# Swapping residues in an antibody Fv against a Pseudomonas acyl carrier protein

Target, an acyl carrier protein from an unclassified Pseudomonas: MDYFKSTRRNITPNSRLVEDLYIDSMSLVELVMALNESFAIELPEDEVAQWKTVRDICTSIVSCPHTMS

Starting Fv, numbered sequentially along each chain: VH: EVQLVQSGGGLVQPGRSLRLSCTASGFTSNVLMYSWVRQAPGKGLEWVGFIENIAGIITTEYAASVKGRFTISRDDSKSIAYLQMNSLKTEDTAVYYCTRLEIKNAYWGQGTLVTVSS VL: DVVMTQSPLSLPVTPGEPASISCRSSQSLLSSLGFNRLDWYLQKPGQSPQLLIYLASKRASGVPDRFSGSGSGTDFTLKISRVEAEDVGVYYCMQMTHSSPATFGPGTKVDIK

In silico complex, binder last:
Amino acid sequence: MDYFKSTRRNITPNSRLVEDLYIDSMSLVELVMALNESFAIELPEDEVAQWKTVRDICTSIVSCPHTMS
Amino acid sequence: EVQLVQSGGGLVQPGRSLRLSCTASGFTSNVLMYSWVRQAPGKGLEWVGFIENIAGIITTEYAASVKGRFTISRDDSKSIAYLQMNSLKTEDTAVYYCTRLEIKNAYWGQGTLVTVSS
Amino acid sequence: DVVMTQSPLSLPVTPGEPASISCRSSQSLLSSLGFNRLDWYLQKPGQSPQLLIYLASKRASGVPDRFSGSGSGTDFTLKISRVEAEDVGVYYCMQMTHSSPATFGPGTKVDIK
């Protein structure tokens, strides 16, 4: 989120991953890796496959158990 | 147990068409992208193109050498990717590999030989 | 289009010794999320290519830890800490950026001396 604020237009929960943010396959893999590391979680692939908007990402993060310390 | 199995190659004359198939078996994860890569005899690897599906949006791209002649398609309900090759040239002679990208894994098929010769 | 080069193109090795392969790109491979979109593949004789390293430095599943990748931007290195006989084959670097065709390096043939 903070990265997109510094380099792009305003991002909202309704922002669409492909149509508005131009996410491609490599960006999605990178994003999942970055989020897992940043939040100490393991995002489920079946939830990631359903993502269409930024809100969907946020919902997955909030509901995901920590793997962590 | 997880495999990409390719079919559809062979010997054809220049100007003809072939369709290659890439069937995924043993997978339970969602696919992001299929790609095709080819290798001419005794040569290095050359990317051919991809088809990706992110959030229901389908995108394709092709190498300049095949654009307009080759078409990549996919049927996710059957876990199959296709490479339709039209107007084949002798320069298209190669082993063709399919690849499959998922969030956490990437896979390669066994390769299919296509020979384009008079 | 992104041009990839590799050095050396042929690398005779002695088992047990280290080996190093360089890959350079004509444009930065750094993504907006800070990852380098550079993969390393090994094609053993008579086989399909197999992924060794992705995102410049991450080892693919099942790849021995004697393989490591490093580098950033335009300059990348694959290292084998102790070469084994099974490591022979052709090593390719590849870039895959969103906005241009994927391209491979010319390959480095590693062979037992």
């Amino acid at each position: 989120m903070d990265y997109f604020k510094s380099t792009r237009r305003n991002i909202t929960p309704n922002s669409r991953l492909v149509e508005d943010l131009y996410i491609d396959s490599m960006s999605l893999v990178e994003l999942v890796m970055a989020l897992n590391e940043s939040f100490a979680i393991e995002l489920p692939e079946d939830e990631v496959a359903q993502w269409k908007t930024v809100r969907d990402i946020c919902t997955s993060i909030v509901s995901c158990p920590h793997t962590m310390s | 147990e997880v495999q990409l199995v390719q079919s559809g190659g062979g010997l054809v004359q220049p100007g003809r068409s072939l369709r290659l198939s890439c069937t995924a078996s043993g997978f339970t994860s969602n696919v992001l992208m299929y790609s095709w890569v080819r290798q001419a005899p005794g040569k290095g690897l050359e990317w051919v193109g991809f088809i990706e599906n992110i959030a229901g949006i389908i995108t394709t791209e092709y190498a300049a050498s095949v654009k307009g002649r080759f078409t990549i398609s996919r049927d996710d309900s059957k876990s199959i990717a296709y490479l339709q090759m039209n107007s084949l040239k002798t320069e298209d002679t190669a082993v063709y590999y399919c690849t499959r990208l998922e969030i956490k894994n990437a896979y390669w098929g066994q390769g299919t030989l296509v020979t384009v010769s008079s | 289009d992104v041009v990839m080069t590799q050095s050396p193109l042929s690398l005779p090795v002695t088992p047990g010794e280290p080996a190093s392969i360089s890959c350079r790109s004509s444009q930065s491979l750094l993504s907006s999320l800070g990852f380098n979109r550079l993969d390393w593949y090994l094609q053993k004789p008579g086989q399909s290519p197999q992924l060794l390293i992705y995102l410049a430095s991450k080892r693919a599943s099942g790849v021995p830890d004697r393989f490591s990748g490093s580098g950033s931007g335009t300059d990348f290195t694959l290292k084998i800490s102790r070469v084994e006989a099974e490591d022979v084959g052709v090593y390719y670097c590849m870039q895959m950026t969103h906005s241009s065709p994927a391209t491979f390096g010319p390959g480095t043939k590693v062979d037992i001396k």

All structures and all effects of sequence changes described here are computed predictions, not measurements.

## Step 1

VH G56D + VL S32M is expected to enhance affinity. In CDR-H2, VH G56 only grazes target K52, whereas aspartate supplies a negative charge and forms a salt bridge with it. VL M32, like the serine before it, makes no lasting contact. The bridge is a plausible contributor, though neither swap is tested alone. Both enter the working design.

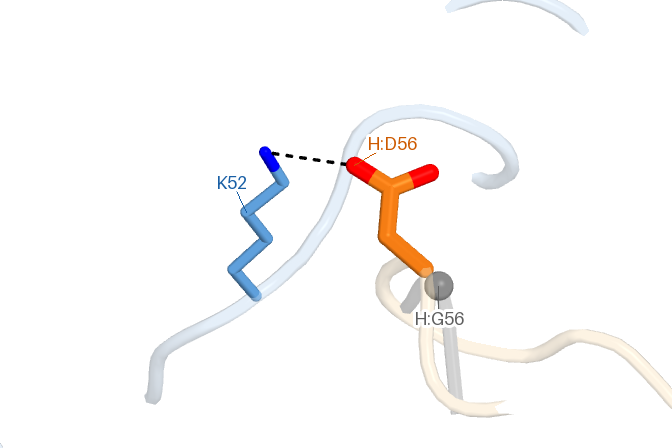
VH G56D beside target K52, with the old side chain in gray, the new one in orange and target residues in blue. These views use one predicted model apiece and draw its polar contacts as dashes; the description keeps to bonds found in a majority of the models.

## Step 2

VH A106R + VL F35Y + VL H98R is predicted to boost binding further. In CDR-L3, VL R98 trades histidine's hydrogen bonds to target D24 and S27 for a salt bridge with D24. In CDR-L1, VL Y35 keeps its ring against target E30, M33 and A34 and adds a hydrogen bond to the A34 backbone. VH R106 just reaches target M26. The gain may be shared, and all three are carried forward.

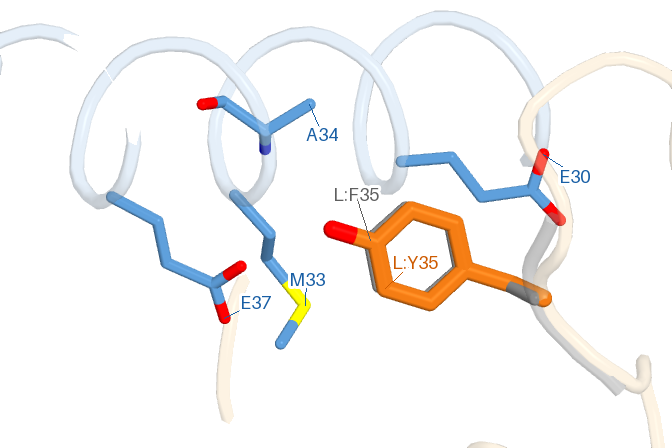
VL F35Y with target E30, M33, A34 and E37.

## Step 3

With VH S29E + VH L101Q, predicted affinity is essentially unchanged. VH E29 brings a negative charge close to target E45, and Q101 in CDR-H3 gives up most of leucine's packing against target S25, M26 and V29. Both look unfavorable, but contacts gained by VH N30 and L32 may compensate. The working design stays as it is.

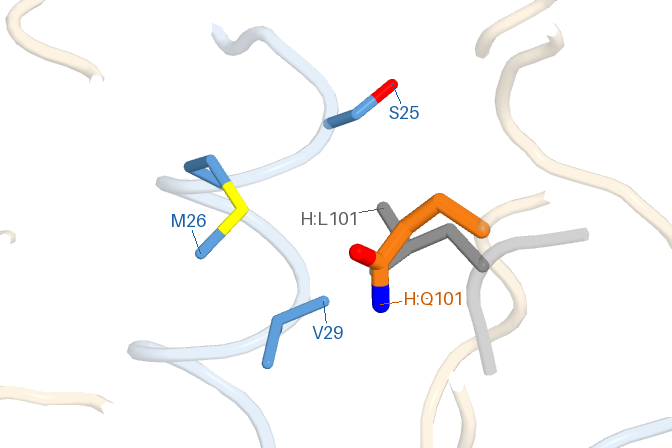
VH L101Q with target S25, M26 and V29.

## Step 4

VH S29Y + VH R106S + VL L33Y + VL R98S is expected to reduce affinity sharply. VL S98 is short and neutral, so the salt bridge to target D24 disappears. VL Y33 loses leucine's contacts with target Y3 and L31, and VH S106 no longer reaches the target. VH Y29 gains a hydrogen bond to target E45, evidently too little to offset the rest. The set is discarded.

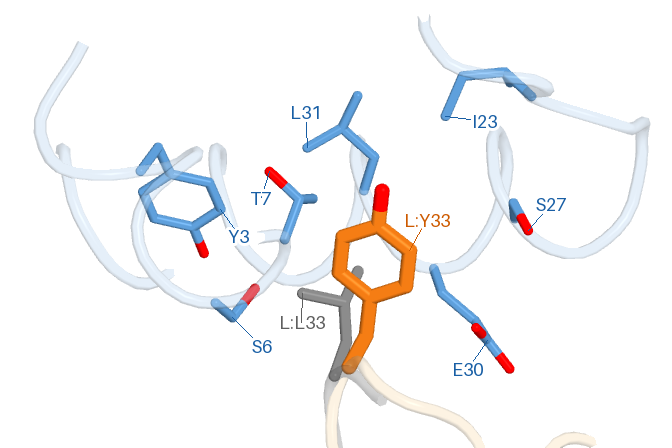
VL L33Y with target Y3, S6, T7, I23, S27, E30 and L31.

## Step 5

VH A55G + VH D56G leaves predicted binding about level. The side-chain contacts with target K52 vanish, salt bridge included, while VH G55 forms a backbone-to-backbone hydrogen bond with target A49. Either flexible glycines let the loop compensate, or the bridge matters less than step 1 suggests. The working design keeps A55 and D56.

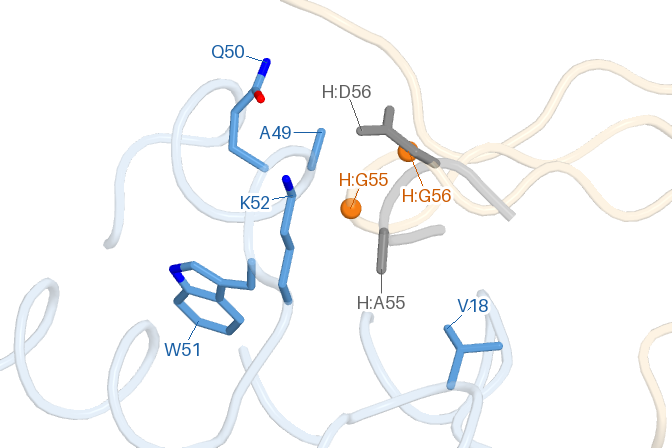
VH A55G + VH D56G with target V18, A49, Q50, W51 and K52.

## Step 6

VH I54S + VH L101V + VL L33E + VL R37K is predicted to diminish binding severely. The complex cannot be modelled reliably, so the new contacts are unknown. In the working design, VH I54, VH L101 and VL L33 provide nonpolar packing, while VL R37 bonds to target S27 and E30. Disturbing them together may be too much, and glutamate at VL 33 could repel target E30. None is retained.

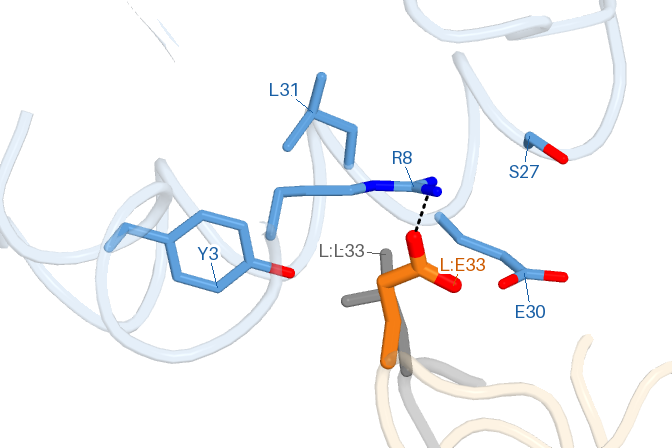
VL L33E with target Y3, R8, S27, E30 and L31.

## Step 7

Predicted affinity holds roughly steady with VH S29A + VH L32M, both in CDR-H1. VH A29 still rests against target D46 but loses E45. VH M32, nonpolar and flexible, preserves leucine's contact with target L28 and also reaches S25. These conservative swaps appear tolerated, but are not adopted.

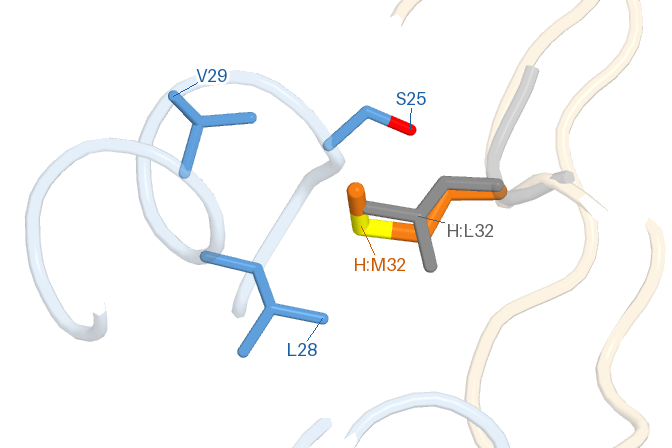
VH L32M with target S25, L28 and V29.

## Step 8

VH S29R + VH A55Q + VL R98Y is expected to reduce affinity greatly. VH R29 gains a salt bridge to target D46, and VH Q55 adds contact with target V18. VL Y98 still lies against target D24 but cannot pair with its charge. This second large drop accompanying the loss of VL R98 suggests that its bridge matters, although other swaps are present both times. The working design stands.

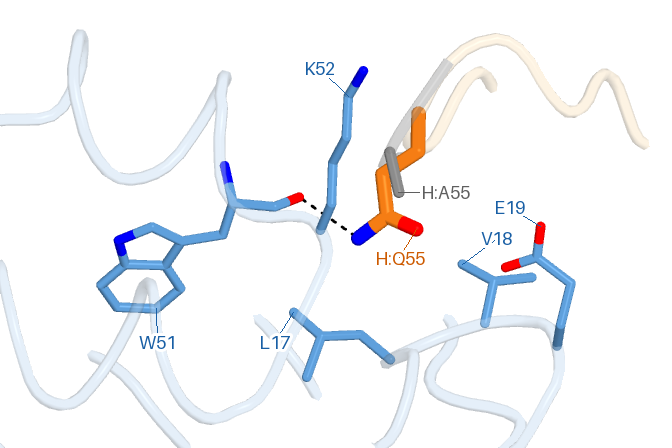
VH A55Q with target L17, V18, E19, W51 and K52.

## Step 9

VH N30R + VH V31P + VH I54V + VH K104R is predicted to boost binding. Where asparagine only brushes target A49, the longer VH R30 hydrogen-bonds to its backbone. VH P31 has no stable contact but may stiffen CDR-H1. The smaller VH V54 keeps target V18 and S25 while releasing D24, and VH R104 preserves the salt bridge to target E42. No single swap can be credited, and all four join the working design.

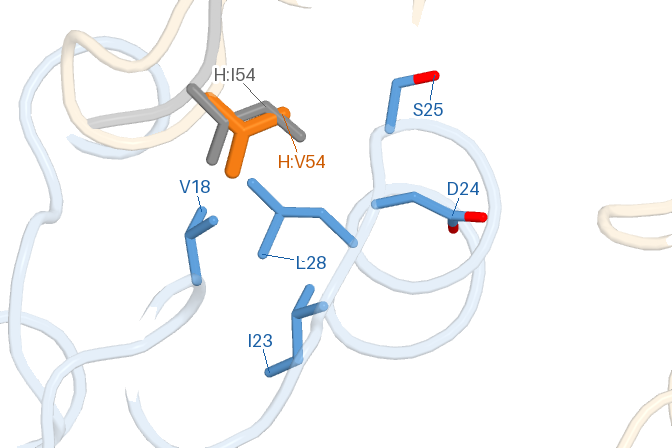
VH I54V with target V18, I23, D24, S25 and L28.

## Step 10

VH L32Y + VH I57T + VL Y54F is expected to reduce affinity. The bulky VH Y32 leaves target S25 and extends to V29 and V48, while VH T57 retains target V18 but loses E19. VL F54, in the framework, meets target M33 just as tyrosine does. The VH swaps therefore seem the likelier causes, and the set is dropped.

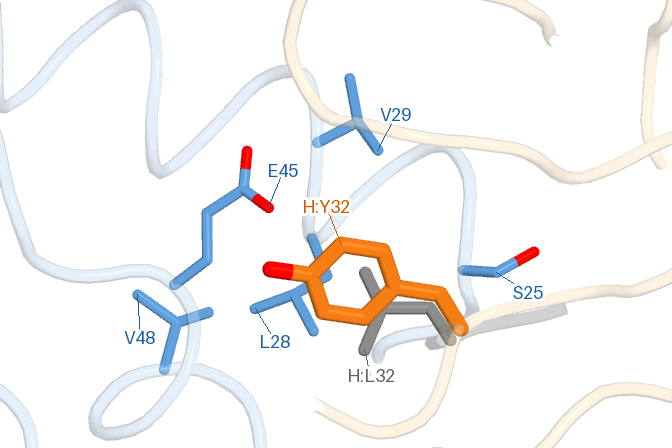
VH L32Y with target S25, L28, V29, E45 and V48.

## Step 11

Binding is predicted to diminish with VH L32T + VH E102N + VH I103K. In CDR-H3, I103 covers the nonpolar patch of target V29, V32 and M33; lysine abandons it for a salt bridge with target E42. VH T32 gains a hydrogen bond to target S25 but loses L28, and VH N102 removes a like charge near target E45. The polar gains apparently cannot repay the lost hydrophobic packing, and none is kept.

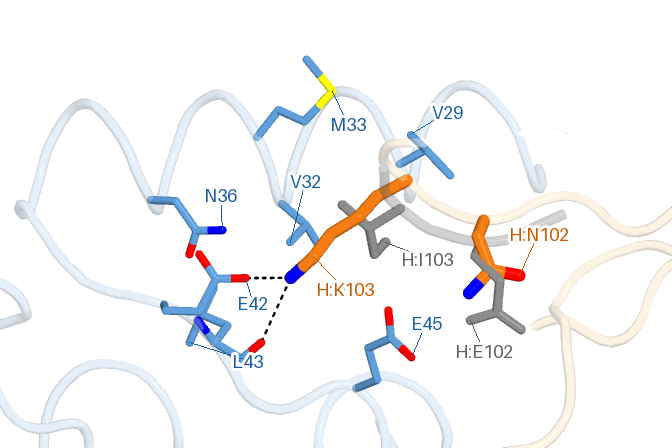
VH I103K + VH E102N with target V29, V32, M33, N36, E42, L43 and E45.

## Step 12

VH T28W + VH I103S + VL K58R is also expected to reduce affinity. VH S103 hydrogen-bonds to target E45, but of the nonpolar patch it reaches only V32. VH W28 scarcely meets the target, and VL R58 repeats lysine's contacts with target M33 and E37. Lost packing at VH 103 is again the likeliest explanation. The working design is unchanged.

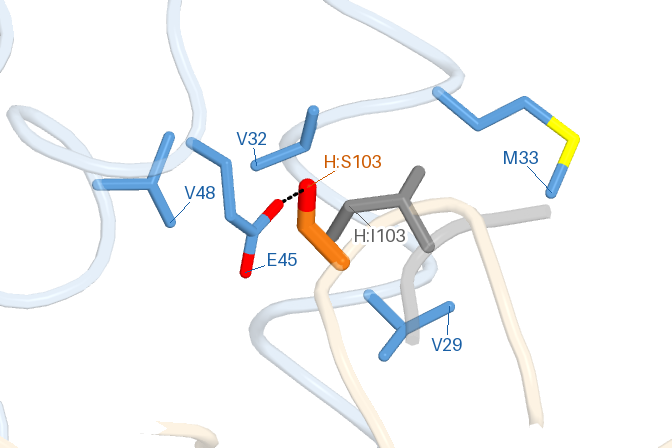
VH I103S with target V29, V32, M33, E45 and V48.

## Step 13

For VH E52V + VH V54T + VH L101I + VH I103P, the prediction is greatly diminished binding. No dependable binding geometry emerges, so any explanation is tentative. Valine cannot make the side-chain hydrogen bonds that VH E52 forms with target S25, and proline may distort CDR-H3 where it meets the nonpolar patch. All four swaps are rejected.

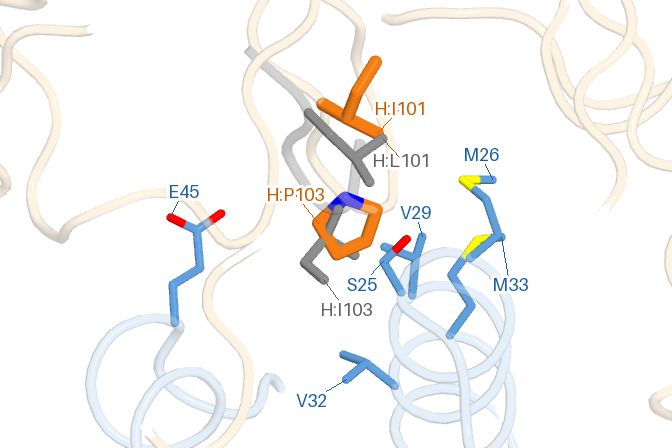
VH I103P + VH L101I with target S25, M26, V29, V32, M33 and E45.

## Step 14

VH R104G + VL L33K has little effect on expected affinity. Glycine removes the salt bridge to target E42, while VL K33 lies against target E30 and L31 as leucine does, probably using its long aliphatic stem. The E42 bridge seems dispensable, unless the lysine masks its loss. Neither swap is taken up.

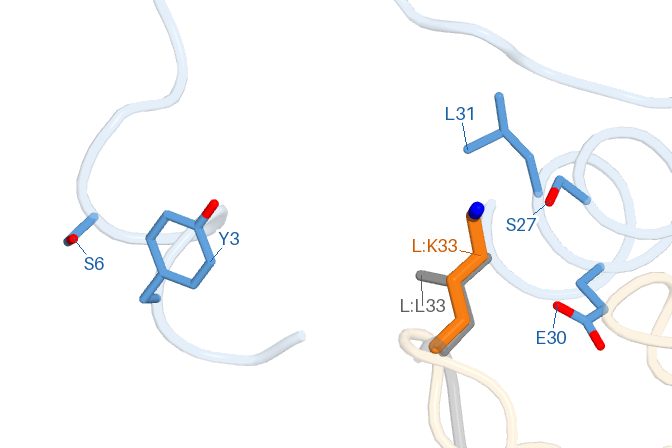
VL L33K with target Y3, S6, S27, E30 and L31.

## Step 15

VH S29T + VH R106F is predicted to diminish binding. VH T29 shifts from target D46 to E45, and VH F106 loses arginine's marginal contact with target M26. Nearby, VH L101 comes away from target S25, M26 and V29. An indirect change in CDR-H3 is possible, but step 3 tolerates similar losses, so the contacts do not fully explain this result. The pair is set aside.

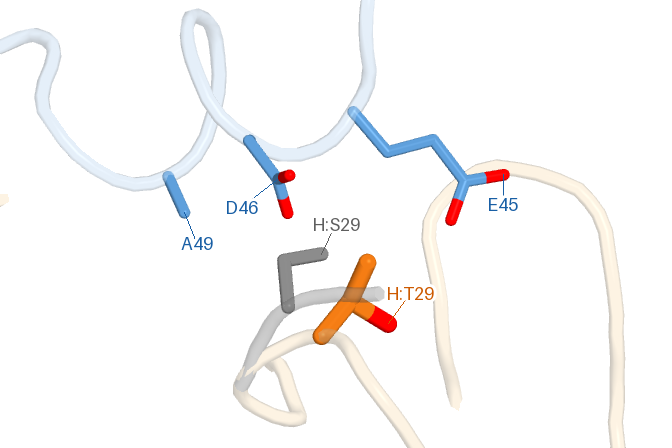
VH S29T with target E45, D46 and A49.

## Step 16

VH S29T + VH R30I + VH I57N + VL S31D is expected to reduce affinity. VH I30 loses the hydrogen bond to the target A49 backbone, and VH N57 loses target E19. VL D31 replaces a hydrogen bond to target E30 with a nearby like charge. Any of these could outweigh the contact VH T29 adds with target E45, and the swaps are not kept.

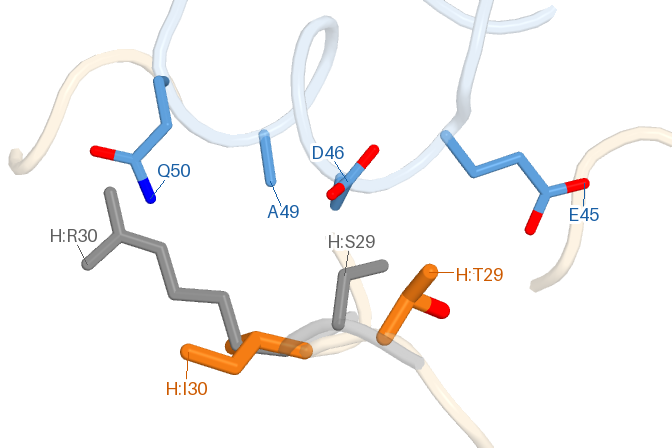
VH S29T + VH R30I with target E45, D46, A49 and Q50.

## The resulting design

The best design overall is the one from step 9. It combines VH N30R + V31P + I54V + G56D + K104R + A106R with VL S32M + F35Y + H98R. Its interface is modelled with confidence, and it is predicted to bind far better than the starting Fv.

Final sequence: VH: EVQLVQSGGGLVQPGRSLRLSCTASGFTSRPLMYSWVRQAPGKGLEWVGFIENVADIITTEYAASVKGRFTISRDDSKSIAYLQMNSLKTEDTAVYYCTRLEIRNRYWGQGTLVTVSS VL: DVVMTQSPLSLPVTPGEPASISCRSSQSLLSMLGYNRLDWYLQKPGQSPQLLIYLASKRASGVPDRFSGSGSGTDFTLKISRVEAEDVGVYYCMQMTRSSPATFGPGTKVDIK

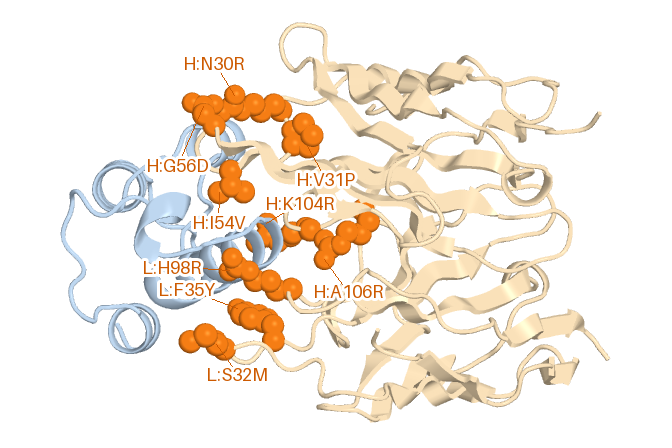
The final complex, with the target in pale blue, the Fv in pale orange and side chains that differ from the start as orange spheres.

## What this target wants

Because the swaps come in groups, preferences at single positions remain inferences. The predictions favor hydrophobic packing surrounded by well-matched polar contacts. The nonpolar side chains are VH I103 on target V29, V32 and M33, leucine or methionine at VH 32 on target L28, and VH V54 and I57 on target V18.

Around them, the predictions favor arginine at VL 98 for target D24, with VL R37 and S31 facing target E30 and VH E52 bonding to target S25. VH R30 and VL Y35 add hydrogen bonds to the target backbone. VH R106 is worth keeping, though its role is unclear. The salt bridges to target K52 and E42 appear more negotiable.

The changes to avoid are polar residues or proline at VH 103, smaller polar residues at VH 57, loss of the positive charge at VL 98, and acidic side chains near target E30. A new hydrogen bond or salt bridge is unlikely to help if it displaces good hydrophobic packing.